The target is a DUF5648 domain-containing protein from Agaricomycetes.

Target sequence: MAACAPPPGAVPFLRAYSPSATDHFYTTNATEMDIAVNSLGYSAEGNAGYIYNNTIGPFVVFTVALYRMYSPSRTDHYYTTSYTDREAAINGGGYNDEGIAGYVYNHSTCYNMALYEAYSSAYPDHFYTQNISEMGYAVHNLGYDGLQIGAYVLPYSPPLLTEDA

Starting binder, the first template: MKRSAEETIAFLEERSGLSAEDVEEILRGWREFIEYYGLESAEELAAFLEEPYPNPERPALEILTFFPSVRDFYDAVLAFRR

Backbone model:
């Protein structure tokens, strides 16, 4: 039987939003999220899905990097699996490289789901969600456009089993 | 051929340069991988591993190369208890 339940070992991809910066921010790092929420004016908005936060185990071998970039002038975080788009953003696009946010899929499987992406030049802001109703509202009411699939991520992930003792 | 868990970790630490903790995590991960994909033989694992991977230099793939065969690796993973 092909396994269509999501594989184990991925962690929450946490989301937060700053109304003053008009910026959505995502990280797997709970300490980084705590700083954003407690010190940088973000409000936590739960999980955007489950992604891998390291390259050690075998389940990550099917994944690609999700790059994170930030523009101080736009106050905008930008995430992409495309190395070419990353390079364009960093080299003349006004974004600074912030490394790899985690490891995700660049293709659909029976066990992953689209992480939708949209962008608004009015704020500006990149917005990502697995929730198609939420994204539809953003596109129709909040001035986001350019809707596409930014990545495929897990809707949930069980923890890896601990040692046999 | 049959190593204790400690001997397997030490063998892979020496060859890979990974920490004992990372080696142990990889081996437990491969046991779960075999179970998740229902791989009932070394031949099934070998066939599964013939697909191209986005990043073939991942540590979990690298440690496989230190075994003489996929069969030896499969047997070692299934024997690993920790």
């Amino acid at each position: 039987m092909a396994a269509c339940a999501p594989p184990p070992g991925a962690v929450p991809f946490l989301r937060a939003y700053s109304p003053s910066a008009t910026d959505h921010f995502y990280t797997t790092n709970a300490t980084e999220m705590d700083i954003a929420v407690n010190s940088l004016g973000y409000s936590a908005e739960g999980n955007a899905g489950y992604i891998y936060n390291n390259t050690i185990g075998p389940f990550v071998v099917f994944t690609v990097a999700l790059y994170r970039m930030y523009s101080p002038s736009r106050t905008d975080h930008y995430y992409t699996t495309s190395y070419t788009d990353r390079e364009a953003a960093i080299n003349g696009g006004g974004y600074n490289d912030e490394g790899i946010a985690g490891y995700v899929y660049n293709h659909s499987t029976c066990y992953n789901m689209a992480l939708y992406e949209a962008y608004s030049s009015a704020y500006p802001d990149h917005f990502y969600t697995q929730n198609i109703s939420e994204m539809g509202y953003a596109v129709h009411n909040l001035g986001y456009d350019g809707l596409q699939i930014g990545a495929y991520v897990l809707p949930y992930s069980p923890p890896l089993l601990t040692e046999d003792a | 051929m049959k190593r204790s868990a400690e001997e397997t970790i030490a063998f892979l630490e020496e060859r890979s340069g990974l920490s004992a903790e990372d080696v142990e995590e990889i081996l437990r991960g491969w046991r779960e991988f075999i179970e998740y994909y229902g791989l009932e033989s070394a031949e099934e694992l070998a066939a599964f591993l013939e697909e191209p991977y986005p990043n073939p230099e991942r540590p979990a793939l690298e440690i496989l190369t230190f075994f003489p065969s996929v069969r030896d690796f499969y047997d070692a993973v299934l024997a690993f208890r920790r």

All structures and binding outcomes here are computer predictions, not measurements.

## Candidate 1

Problem: How does the binder fare with E25F in helix 2 and A60E in helix 4?

Solution: It scores below the template, which stays. Binder F25 touches target I56 as the glutamate did, while binder E60 keeps target P58 and hydrogen-bonds to the G57 backbone. Despite some gains elsewhere, binder I26 loses target I56, and binder E32 loses target L160 and its bond to the L161 backbone. These losses may outweigh the gains.

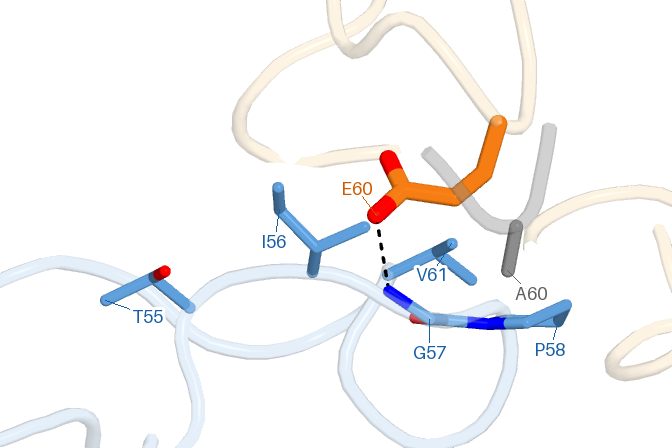
A60E near target G57 and P58, with the old side chain gray, the new one orange and target residues blue. Only one of the repeated predictions is pictured each time, with dashes for its possible hydrogen bonds; only those that persist from model to model count as bonds in the text.

## Candidate 2

Problem: What follows from two aromatic edits, I26F in helix 2 and P59Y in helix 4?

Solution: The modelled interface deteriorates sharply, and both are dropped. In the template, binder I26 rests on target I56, and binder P59 grazes target T55 and I56. Larger rings might crowd this loop, but the candidate cannot be placed reliably enough to tell.

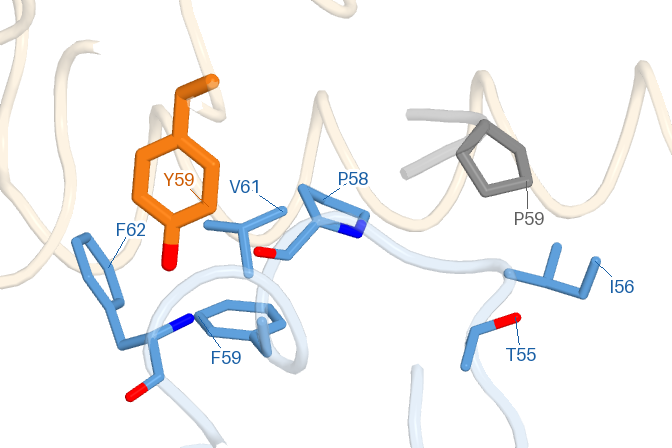
P59Y overlaid on the template's pose, near target T55 and I56.

## Candidate 3

Problem: R58E reverses a charge in the loop before helix 4, and L61R adds one within that helix. What happens?

Solution: The candidate scores far below the template and is discarded. Binder R58 lay against target T55, V61 and Y103; glutamate keeps only V61. Binder R61 loses the leucine's contact with target V61. Although binder P59 gains target T55, thinner packing around the valine plausibly contributes to the drop.

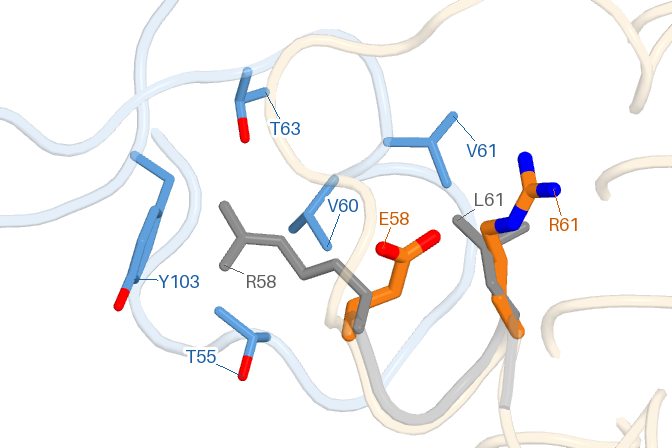
R58E and L61R with target T55, V61 and Y103.

## Candidate 4

Problem: Where does D22Y in helix 2, with P59R in helix 4, leave the design?

Solution: It scores far below the template, so neither edit is kept. Binder Y22 meets target I56 just as the aspartate did, and binder R59 gives up the proline's faint touch on target T55 and I56. These small contact changes do not explain so large a fall.

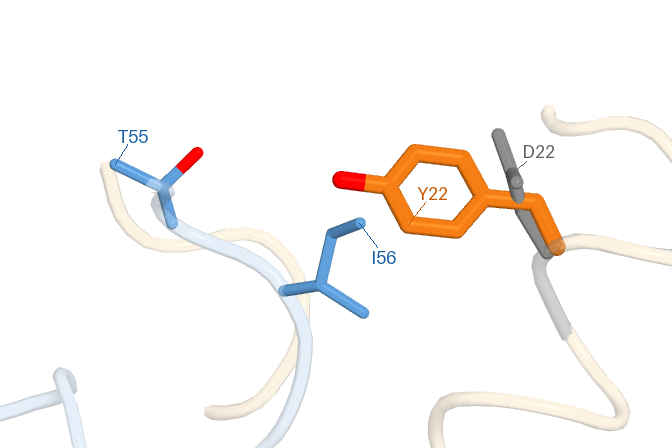
D22Y near target T55 and I56, with the old binder overlaid on the new pose.

## Candidate 5

Problem: What is the effect of two leucines, W30L in helix 2 and R58L in the loop before helix 4?

Solution: The modelled interface deteriorates greatly, and the template stands. Binder W30 covered target P58, and binder R58 reached target T55, V61 and Y103. Aromatic rings stack well on proline, so losing the tryptophan may matter, but the new pose is uncertain and neither edit is tested alone.

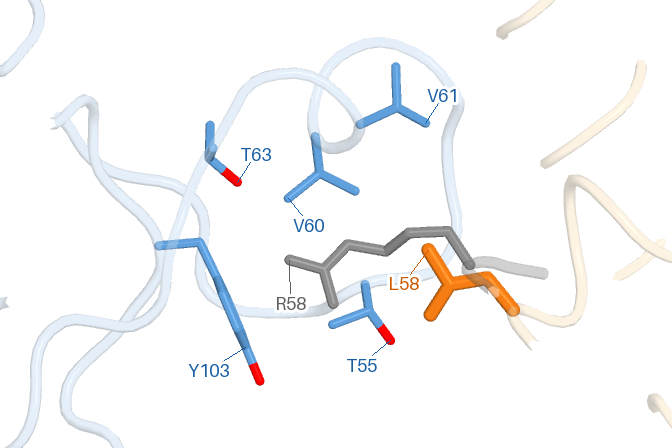
R58L overlaid on the template's pose, near target T55, V61 and Y103.

## Candidate 6

Problem: How does the binder respond to R31H in helix 2 and R81F in its C-terminal tail?

Solution: It scores below the template, and both arginines stay. Binder R31 formed a salt bridge with target D164, which binder R81 also brushed; neither replacement holds a steady contact. Binder E32 also loses packing on target F59 and L160. New contacts with target F62 and H107 apparently fail to compensate.

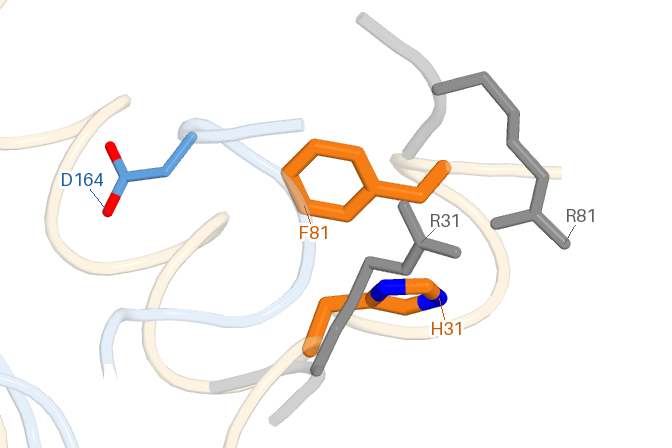
R31H and R81F with target D164.

## Candidate 7

Problem: F33L shrinks a side chain in helix 2, and P54I replaces a proline in the loop after helix 3. How does the pair compare?

Solution: The modelled interface improves, and this becomes the template. Binder L33 keeps target P58 and F59 but releases F62. Binder I54 stays on target F62 and trades V64 for V61. Binder E51 and Y53 gain target F62 and H107, respectively, though they also do so in candidate 6. The aliphatic side chains may fit this hydrophobic loop more comfortably, but the credit cannot be divided between them.

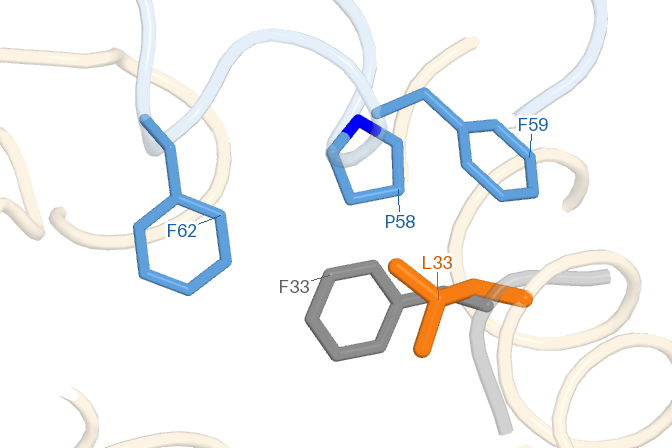
F33L with target P58, F59 and F62.

## Candidate 8

Problem: What comes of adding G29I in helix 2 and P59N in helix 4?

Solution: The result scores far below the new template and is set aside. Binder G29 only skimmed target P58 and F59, as binder P59 did target T55 and I56. No trustworthy pose emerges. Glycine may leave room for the target loop that a branched side chain would fill, though losing the proline could matter too.

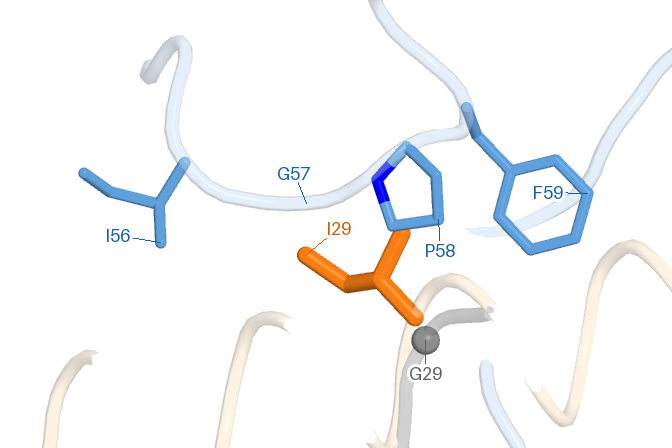
G29I overlaid on the template's pose, near target P58 and F59.

## Candidate 9

Problem: E32P puts a proline into helix 2, while P59L removes one from helix 4. What is the outcome?

Solution: The modelled interface deteriorates severely, leaving the template unchanged. Binder E32 lay along target F59, L160 and L161 and hydrogen-bonded to the L161 backbone; binder P59 made only glancing contact. The new arrangement is unresolved, but proline cannot supply that side-chain bond and may distort helix 2.

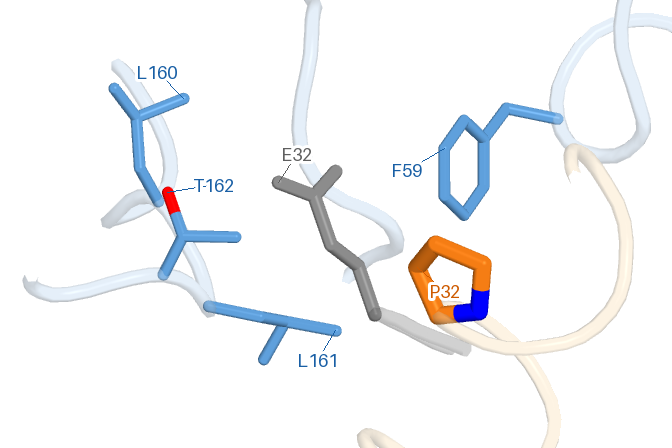
E32P with target F59, L160 and L161.

## Candidate 10

Problem: How do L39Q and E51P, in the loops flanking helix 3, affect the design?

Solution: Together they score far below the template and are dropped. Binder position 39 has no stable target contact before or after, and binder P51 retains target F62. Binder D22 loses target I56, which hardly explains the size of the fall. An effect on the binder's own fold is possible.

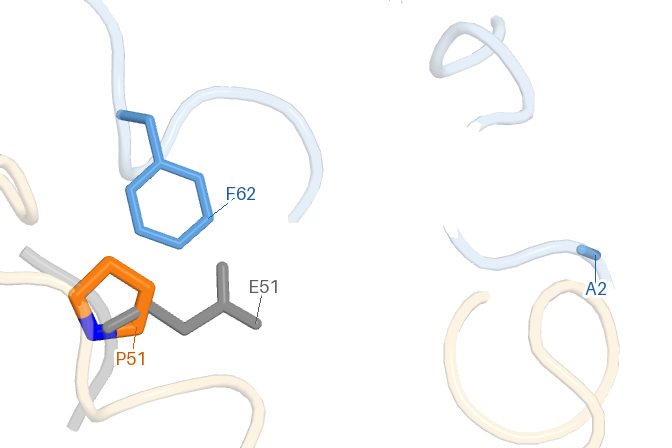
E51P with target A2 and F62.

## Candidate 11

Problem: Y36F removes a hydroxyl in helix 2, and E44M removes a charge in helix 3. What results?

Solution: The candidate scores about level with the template, which is retained. Binder F36 keeps the tyrosine's contacts with target A5, P7 and F59 and adds A3 and P8. Binder M44 just brushes target M1, whereas the glutamate had no steady partner. The ring at binder position 36 seems to matter more than its hydroxyl.

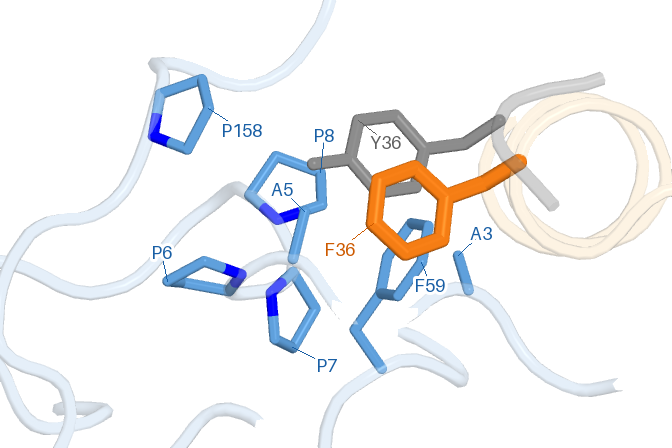
Y36F with target A3, A5, P7, P8 and F59.

## Candidate 12

Problem: What do two β-branched residues, from E44I in helix 3 and A60T in helix 4, do?

Solution: The modelled interface deteriorates steeply, and neither carries forward. Binder E44 had no lasting target contact, while binder A60 sat against target P58. Threonine may be too bulky there, and β-branching can weaken helices, but without a dependable pose both ideas are conjecture.

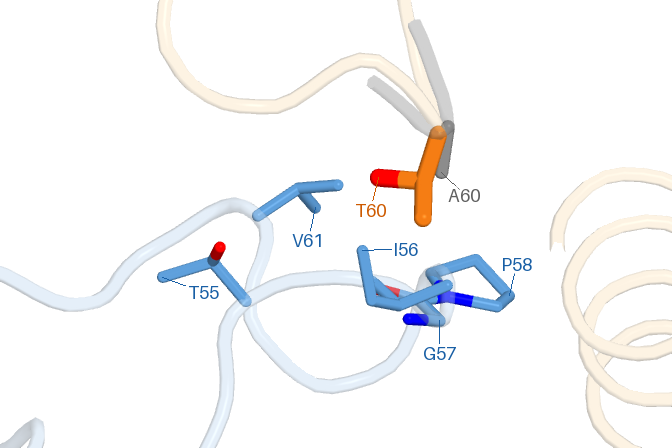
A60T overlaid on the template's pose, near target G57 and P58.

## Candidate 13

Problem: How does E32L in helix 2 fare alongside R58H in the loop before helix 4?

Solution: The pair scores far below the template and is discarded. Binder R58 packed against target T55, V60 and V61, with hydrogen bonds to V60 and T63. Histidine has less reach, and leucine cannot reproduce binder E32's bond to the target L161 backbone. Either could contribute, though the candidate's placement is too uncertain to read its contacts.

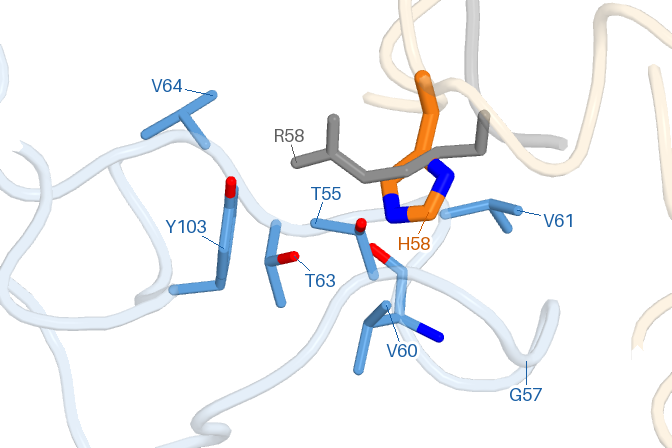
R58H with target T55, V60, V61 and T63.

## Candidate 14

Problem: What happens with L33M in helix 2 and L39E in the following loop?

Solution: The modelled interface deteriorates heavily, so the template holds. Binder L33 nestled against target P58 and F59, and binder L39 had no steady target partner; the new contacts cannot be assigned. As in candidate 10, a polar residue replaces binder L39, hinting that this leucine supports the fold, although it is never edited alone.

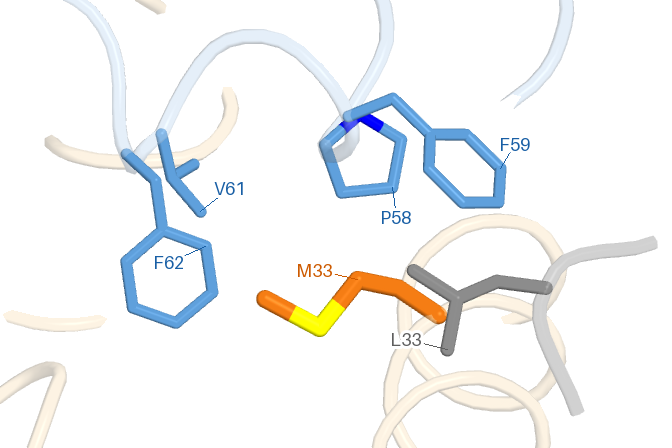
L33M with target P58, F59, V61 and F62.

## Candidate 15

Problem: Where do R58I, in the loop before helix 4, and L61Y, within that helix, take the design?

Solution: It scores above the template and replaces it. Binder I58 keeps target T55, V60 and V61 while giving up the arginine's hydrogen bonds. Target V61 is only grazed by binder Y61, where leucine packed against it, and loses binder I54. Binder A60 gains target G57. Isoleucine may suit the valines, but leucine at that position accompanied a large drop in candidate 5, so hydrophobicity is no guarantee. The contacts do not clearly explain the gain, and neither edit is isolated.

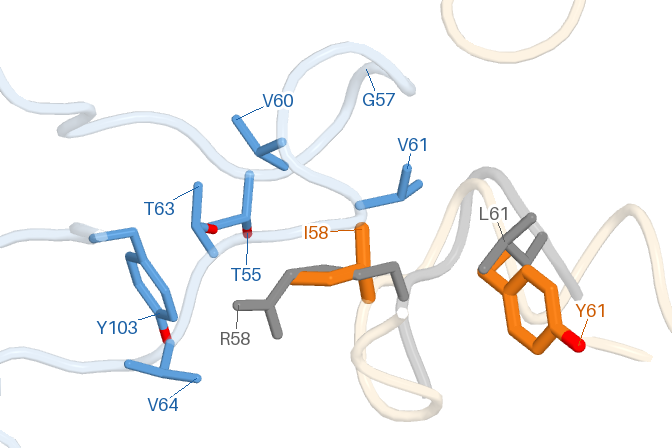
R58I and L61Y with target T55, G57, V60, V61 and T63.

## What the predictions favor

Candidate 15 is the best design overall. It carries F33L, P54I, R58I and L61Y, scores far above the start and has a confidently predicted interface.

Final sequence: MKRSAEETIAFLEERSGLSAEDVEEILRGWRELIEYYGLESAEELAAFLEEPYINPEIPAYEILTFFPSVRDFYDAVLAFRR

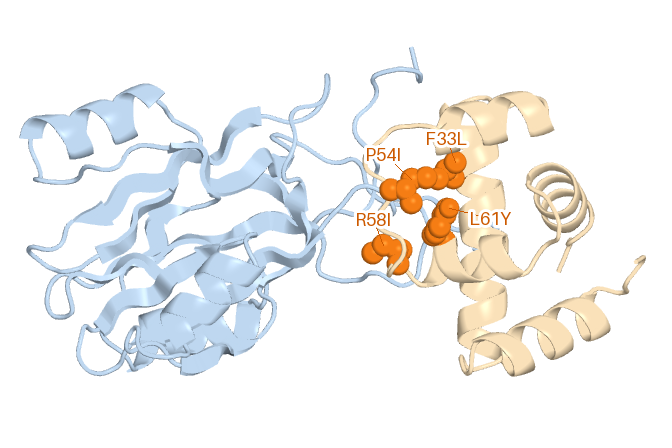
The final complex, with the target pale blue, the binder pale orange and side chains that differ from the start as orange spheres.

The predictions favor close, largely nonpolar packing around the target loop from T55 to T63. Binder D22, E25 and I26 surround target I56, while binder W30, L33 and a small A60 cover target P58. Binder Y37 meets target F59, and binder F48, E51 and I54 gather on target F62. Binder I58 lies against target V60 and V61, and binder N55 hydrogen-bonds to the target backbone at V61 and T63.

The favored combination has aliphatic side chains at binder positions 33, 54 and 58, with tyrosine at 61. It keeps binder E32 for its bond to target L161, and an aromatic ring at binder position 36 for the target's proline-rich N-terminal stretch.

Because every edit comes paired, the cautions are tentative. On the binder, the predictions argue against enlarging G29 or A60, shrinking W30, replacing E32 or P59, making L39 polar, or combining R58E with L61R beside the target's valines.